Mutations at the interface of a nanobody and a surface-adhesin protein E-like domain

The starting design was a 112-residue nanobody (VHH) modelled against the strands and adjoining loops of the surface-adhesin protein E-like domain-containing protein from a Pseudomonadota bacterium. All structures and binding effects described here were computed, and none was measured.

Target sequence: MRNFRSSFVIVLFFFTASQVNAEWLELISNDKRSVFIETDLIIPYLADRKMAKELHEYKVARNDGATSLRIRSDYDCKKRMVRTLAVDRVAGEMGVGKIISLNDEPSKWKKIKVTDSLSKVFDFVCKKN

Starting nanobody: EVQLVESGGGLVQAGGSLRLSCVASGILVSKTTMAWYRQPPGNERDWVATITEENTAYADSVKGRFTVSRDNAKNTLYLQMNSLEPEDTATYYCWDWNNSIWGQGTLVTVSS

Folding the sequences together gives this model.
């Protein structure tokens, strides 16, 4: 069985608000970080193009104090490329806490090699049309 | 704070048409990635259509029958649904992808 046991599926419940249907799936876990994807928020917007929300959780705080990143990413599933559309840097676990910075400038497209650890995220986002 | 309010659902005979509206506040629809989803009775929520600043995309099951559009002056997202089939019966949700905000949904029932 793959590491897809959903043992890292996090469901947030807010009893005073609307139903929470965000579901974080851990796709990468190593000694530097975990990478999660919001499974219900993978959205096609053009042929072979999908956008997704990622959460990167670091074991050691970054130089600016960030311990997590909330990322909106853009995948070209045909060319096997990714870019970031927005990156929020957060001092807090799982994207909850003090906002250190918000950056809404899209990055350049970057090729994802098969040997890249981010291939797991690409494969999940781009699977099943 | 962001709010999305859907309307326009109802009962319609197969072959008919409906236009759903999603009135937004707290965002500019013109600058926001928005989507329509639907949840058939007893089933999971399915993607229907996406609109970004420059692009639109449709699920294969609705392509050619449904059109997503917006009126920036009214800050409103639309879903025009033509040639409706009983399989289109669902609660339809407006979705602000950027802020992760759902509307409360509007029910569409298509009778044969």
């Amino acid at each position: 069985m793959r590491n897809f046991r959903s043992s890292f599926v996090i469901v947030l419940f807010f009893f005073t608000a609307s139903q929470v249907n965000a579901e974080w799936l851990e796709l990468i876990s190593n000694d530097k970080r975990s990478v999660f994807i919001e499974t219900d928020l993978i959205i096609p917007y053009l042929a072979d193009r999908k956008m997704a929300k990622e959460l990167h959780e670091y074991k050691v705080a970054r130089n600016d104090g960030a311990t997590s990143l909330r990322i909106r990413s853009d995948y070209d599933c045909k060319k096997r490329m990714v870019r970031t559309l927005a990156v929020d840097r957060v001092a807090g676990e799982m994207g909850v806490g003090k906002i250190i910075s918000l950056n809404d400038e899209p990055s350049k497209w970057k090729k994802i090699k098969v040997t890249d650890s981010l291939s797991k995220v690409f494969d999940f986002v781009c699977k099943k049309n | 704070e962001v709010q999305l309010v859907e309307s326009g659902g109802g009962l319609v005979q197969a072959g008919g048409s409906l236009r759903l509206s999603c009135v937004a506040s707290g965002i500019l629809v013109s600058k926001t990635t928005m989507a329509w989803y639907r949840q058939p009775p007893g089933n999971e929520r399915d993607w229907v259509a996406t609109i970004t600043e420059e692009n639109t995309a449709y699920a294969d099951s609705v392509k050619g029958r449904f059109t997503v559009s917006r009126d920036n002056a009214k800050n409103t997202l639309y879903l025009q649904m033509n040639s409706l089939e009983p399989e289109d019966t669902a609660t339809y949700y407006c979705w602000d992808w950027n802020n992760s905000i759902w509307g409360q949904g509007t029910l569409v029932t298509v009778s044969s």

Numbering runs sequentially along each chain and follows no antibody scheme. In CDR3, Trp97 lay against target Ile43, Met51, Ala52, Lys53 and Arg72, hydrogen bonding to the Leu41 backbone and, through its own backbone, to Lys53. Its neighbours Asn98 and Ser100 hydrogen bonded to Arg72 and Lys53 respectively, while Trp95 rested on Leu41. In CDR2, Thr50, Thr52, Asn55 and Ala57 surrounded target Tyr45, with Thr50 also touching Ile43 and hydrogen bonding to the Pro44 backbone. Thr33 of CDR1 met target Met51, and framework Trp47 covered Pro44. All mutations below were in the nanobody, and "the parent" means the best design up to that point.

1. Ala35 to Phe, in CDR1, was predicted to destabilize the complex severely. The alanine had only grazed target Ile43, and the variant could not be placed with confidence. An aromatic ring probably needed more room than this site offered. The parent was kept.

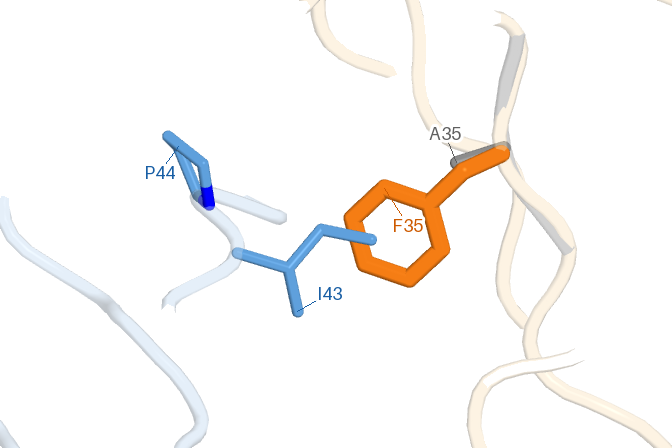
Ala35 to Phe near target Ile43 and Pro44, overlaid on the parent's pose, with the old side chain gray, the new one orange and target residues blue. In every panel, a dashed line is a polar contact in that particular model; some don't hold up in repeat predictions, and the text doesn't count them.

2. Ala35 to Val gave higher predicted affinity, and this variant became the parent. Valine touched target Ile43 as lightly as alanine had, while the pose shifted and nanobody Thr50 lost its packing against Ile43. These contacts did not explain the gain.

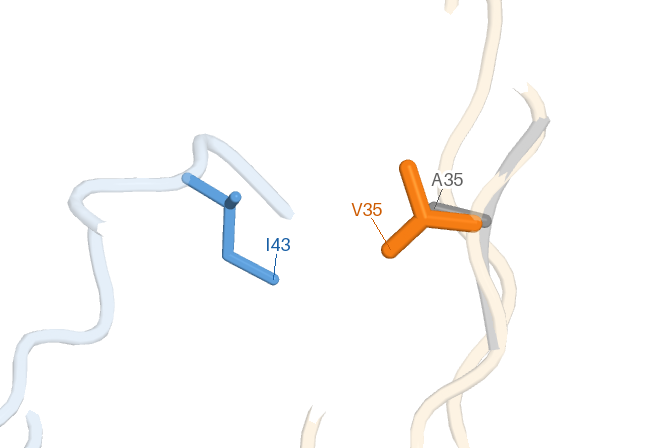
Ala35 to Val beside target Ile43, with the earlier nanobody overlaid on the new pose.

3. With Ala57 to Val, in CDR2, predicted affinity was essentially unchanged. Valine kept the contact with target Tyr45 and reached Leu46 as well, but nanobody Asn55 no longer lay against Tyr45. The gain and loss may have cancelled, and the mutation was not carried forward.

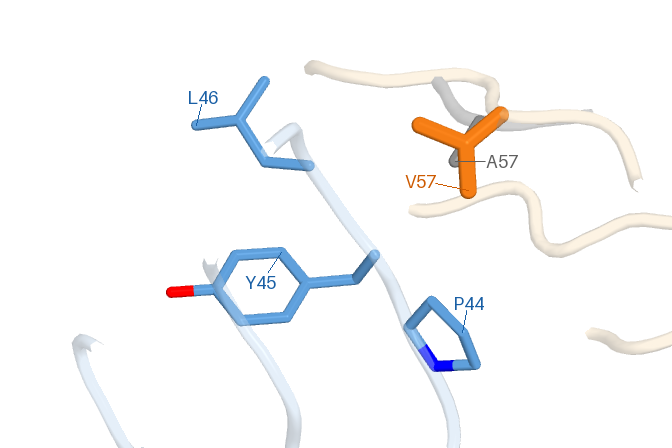
Ala57 to Val with target Pro44, Tyr45 and Leu46.

4. Ser100 to Asp, in CDR3, had little effect on the predicted stability of the complex. The hydrogen bond to target Lys53 was lost, and the new carboxylate sat near the like charge of target Glu38. The pose also moved, bringing nanobody Trp95 onto Ile43, which perhaps offset the poorer electrostatics. Ser100 was retained.

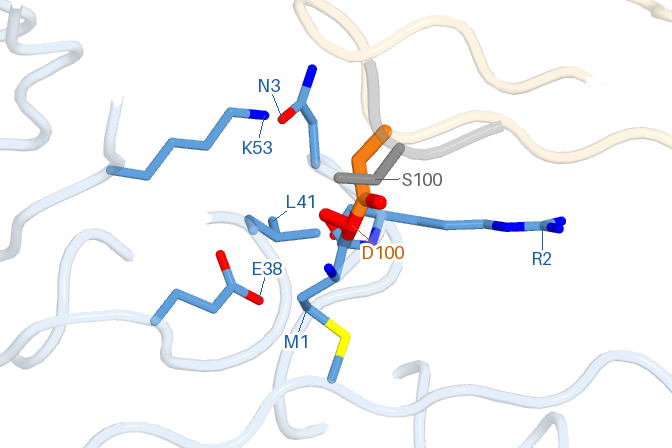
Ser100 to Asp with target Glu38, Leu41, Lys53 and the N-terminal Met1, Arg2 and Asn3.

5. Ala57 to Trp lowered predicted affinity sharply and was discarded. Where alanine had fitted against target Tyr45, tryptophan yielded no reliable model of the complex. Since valine had been tolerated, the likely problem was the much greater bulk of the indole.

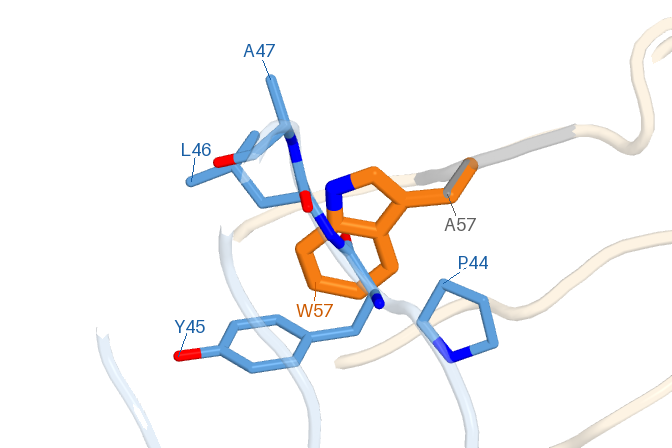
Ala57 to Trp, superposed on the parent's pose, with target Pro44, Tyr45, Leu46 and Ala47.

6. Thr50 to Asn, Thr52 to Asp and Thr56 to Tyr in CDR2, together with Ile101 to Leu in CDR3, were predicted to destabilize the complex greatly. In the parent, Thr50 hydrogen bonded to the target Pro44 backbone, Thr52 lay on Tyr45, Thr56 brushed that ring and Ile101 made no lasting contact. The variant's placement was uncertain. A charge beside Tyr45 may have been costly, but no single mutation could be blamed, and none was kept.

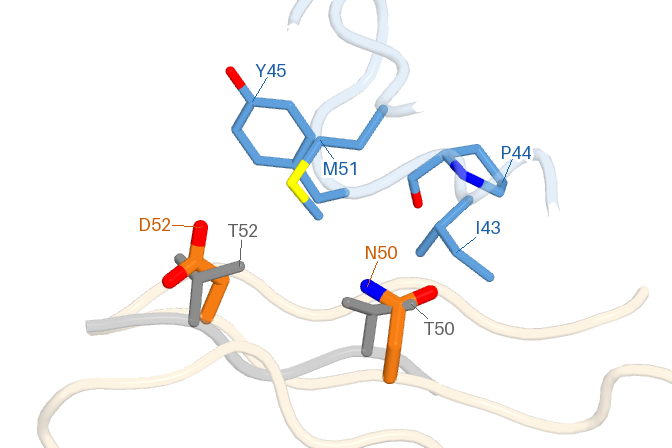
Thr50 to Asn and Thr52 to Asp with target Ile43, Pro44, Tyr45 and Met51.

7. Thr52 to Phe was predicted to stabilize the complex, making this variant the new parent. Threonine had contacted only target Tyr45, whereas in the shifted pose phenylalanine also reached Met51 and Leu85. The ring appeared to cover a hydrophobic patch that the short, partly polar threonine could not span.

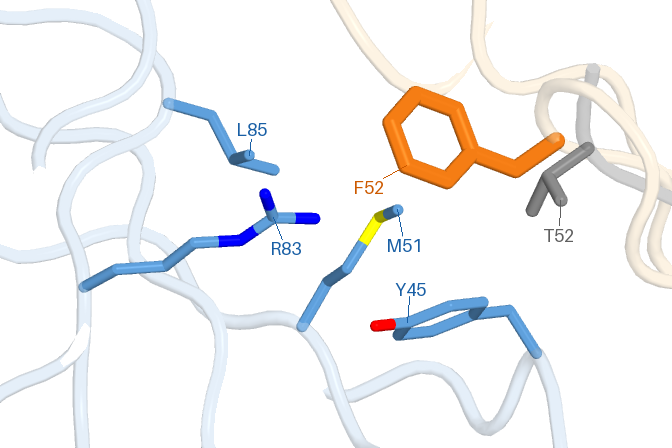
Thr52 to Phe among target Tyr45, Met51, Arg83 and Leu85.

8. For Thr50 to Asn alone, predicted affinity was lower, and the parent stood. Asparagine preserved the hydrogen bond to the target Pro44 backbone but leaned on Ile43 instead of Tyr45. The hydrogen bond was therefore apparently not enough, and the fit of the branched threonine against the tyrosine probably mattered too.

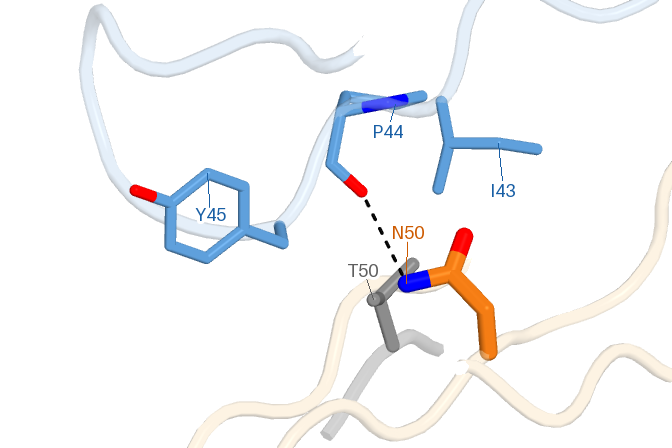
Thr50 to Asn with target Ile43, Pro44 and Tyr45.

9. Combining Thr33 to Asn, Thr50 to Val, Asn98 to Tyr and Asn99 to Trp produced a large fall in predicted affinity. No dependable pose emerged, and the set was dropped. Thr33 had rested on target Met51, and valine lacked the hydroxyl with which Thr50 could bond to Pro44. In CDR3, Asn98 had hydrogen bonded to Lys53 and Arg72 and lain along the arginine, while Asn99 had scarcely met Lys53. Lost polar contacts or crowding by the aromatic rings could each have contributed.

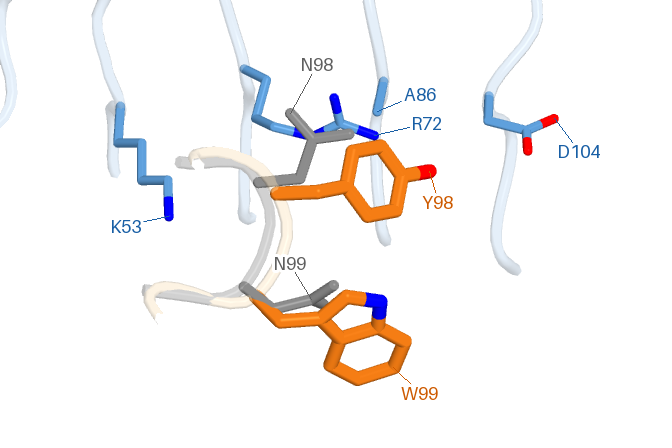
Asn98 to Tyr and Asn99 to Trp, overlaid on the parent's pose, with target Lys53, Arg72, Ala86 and Asp104.

10. Thr33 to Lys, in CDR1, was predicted to be strongly destabilizing and was not adopted. Threonine had sat against target Met51, and with lysine the binding arrangement was left unresolved. A long, charged side chain was probably hard to accommodate on this nonpolar surface.

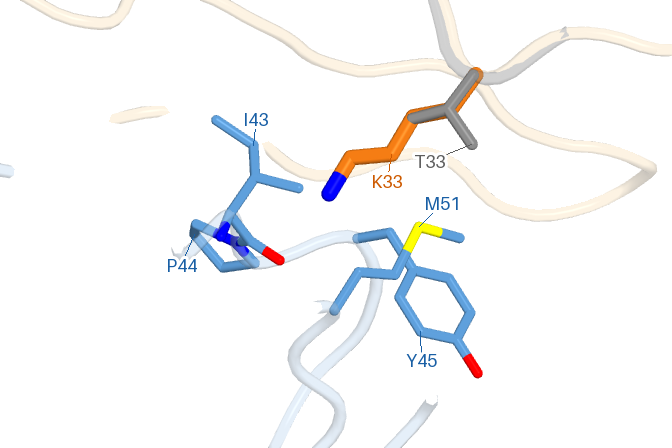
Thr33 to Lys, placed on the parent's pose, with target Ile43, Pro44, Tyr45 and Met51.

11. Thr50 to Pro reduced predicted affinity, so threonine stayed. Proline, which has no hydrogen-bond donor, lost both the bond to the target Pro44 backbone and the contact with Tyr45, and packed against Ile43 instead. As with asparagine, Ile43 seemed a poor substitute for Tyr45.

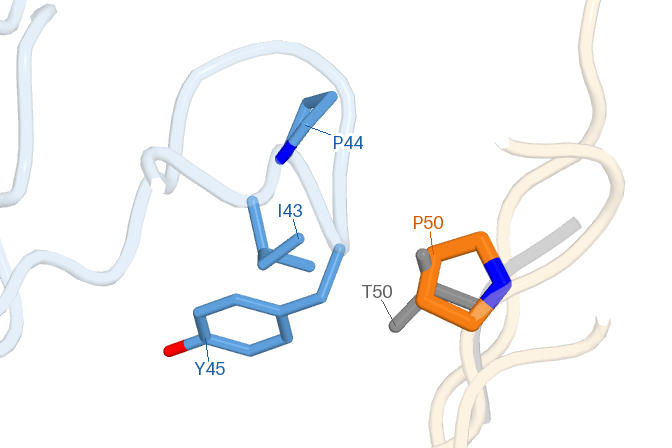
Thr50 to Pro with target Ile43, Pro44 and Tyr45.

12. After Thr33 to His, predicted affinity was far below that of the parent, which was retained. No trustworthy pose was found to replace the one in which threonine met target Met51. Histidine and lysine differ in shape and usual charge, so their shared result suggested limited room for larger polar side chains.

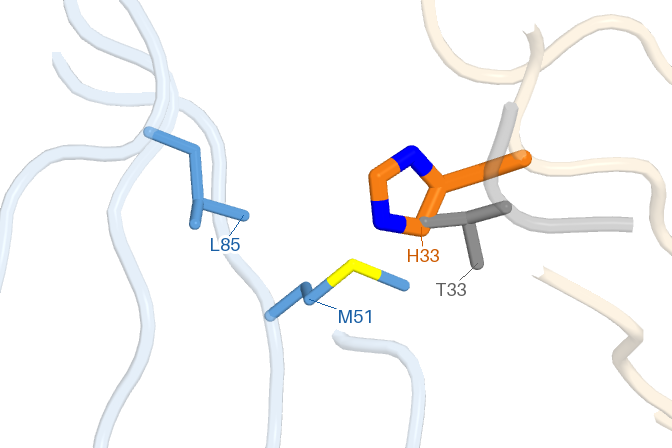
Thr33 to His near target Met51 and Leu85.

13. Ser30 to Glu and Val35 to Ala in CDR1, with Trp95 to Phe and Ser100 to Asn in CDR3, raised predicted affinity, and all passed into the new parent. Neither Glu30 nor the restored Ala35 held a steady contact with the target. Phe95 still lay on target Leu41, Asn100 maintained the hydrogen bond to Lys53, and nanobody Ala57 gained contact with Pro44. The gain could not be assigned to any one mutation, though it showed that Val35 was dispensable in this combination.

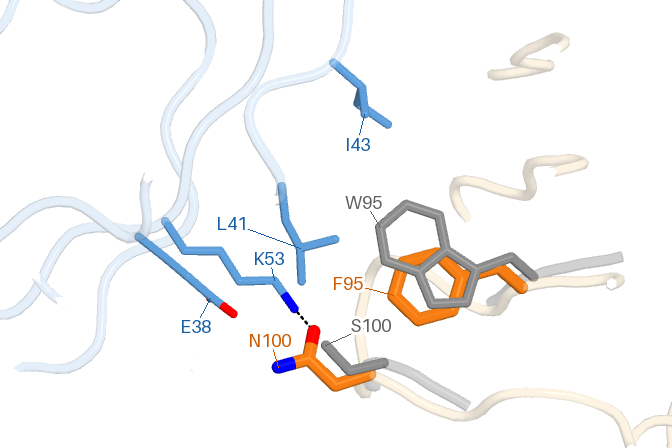
Ser100 to Asn and Trp95 to Phe with target Glu38, Leu41, Ile43 and Lys53.

14. Phe95 to Ile left predicted affinity about level. Isoleucine lost the contact with target Leu41, but nanobody Trp97 now packed there, and framework Tyr37 met Ile43 and hydrogen bonded to the target Asp40 backbone. These neighbours may have compensated for the smaller side chain. The parent kept Phe95.

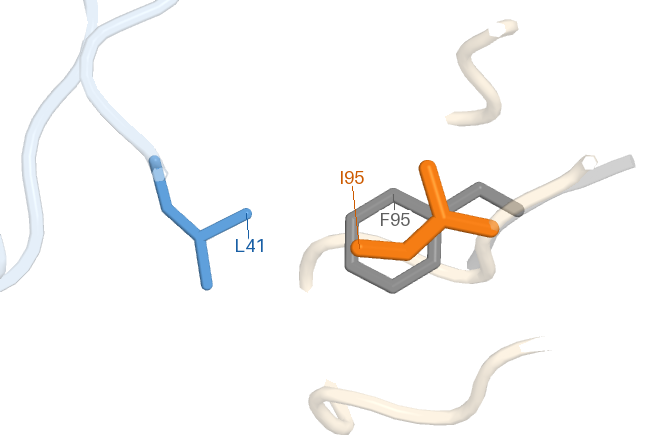
Phe95 to Ile beside target Leu41.

15. Thr33 to Leu, Thr50 to Glu, Phe52 to Ala and Ala57 to Gly were together predicted to destabilize the complex heavily. The original residues had covered target Pro44, Tyr45, Met51 and Leu85, and the variant could not be confidently positioned. Removing the phenyl ring and adding a charge near Tyr45 were plausible causes, although the effects were not separable. The parent remained.

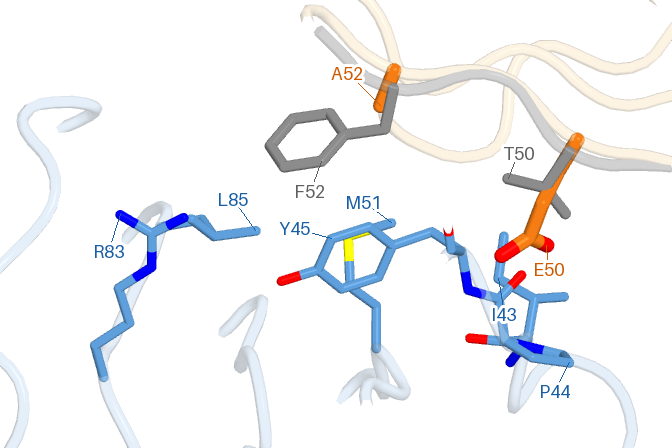
Thr50 to Glu and Phe52 to Ala, overlaid on the parent's pose, with target Ile43, Pro44, Tyr45, Met51, Arg83 and Leu85.

The best design overall was variant 13, which had a confidently modelled interface and much higher predicted affinity than the start. It carried Ser30 to Glu, Thr52 to Phe, Trp95 to Phe and Ser100 to Asn, with position 35 back at alanine.

Final nanobody: EVQLVESGGGLVQAGGSLRLSCVASGILVEKTTMAWYRQPPGNERDWVATIFEENTAYADSVKGRFTVSRDNAKNTLYLQMNSLEPEDTATYYCFDWNNNIWGQGTLVTVSS

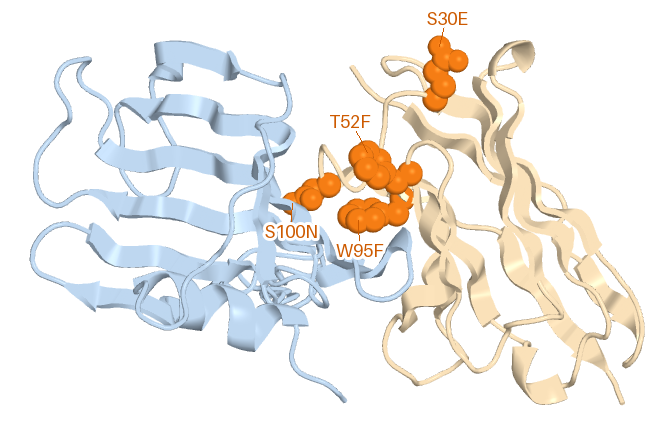
The final complex, with the target pale blue, the nanobody pale orange and side chains that differ from the start as orange spheres.

The predictions favored a binder that covered the target's hydrophobic surface while hydrogen bonding to its exposed backbone and basic residues. An aromatic ring at nanobody position 52 spanned target Tyr45, Met51 and Leu85. Threonine was preferred at 50, where it joined a Pro44 backbone bond to Tyr45 packing, and at 33, against Met51. Alanine or valine suited 35 and 57. Trp97 made the broadest contact, and it, Trp47 and Asn55 were never varied, so their importance was inferred from the models alone. Asn98 engaged target Lys53 and Arg72, and a small neutral polar residue at 100 maintained a bond to Lys53, while 95 tolerated different hydrophobic residues. The predictions argued against bulky aromatics at 35 or 57, larger polar residues at 33, and replacements at 50 that gave up Tyr45.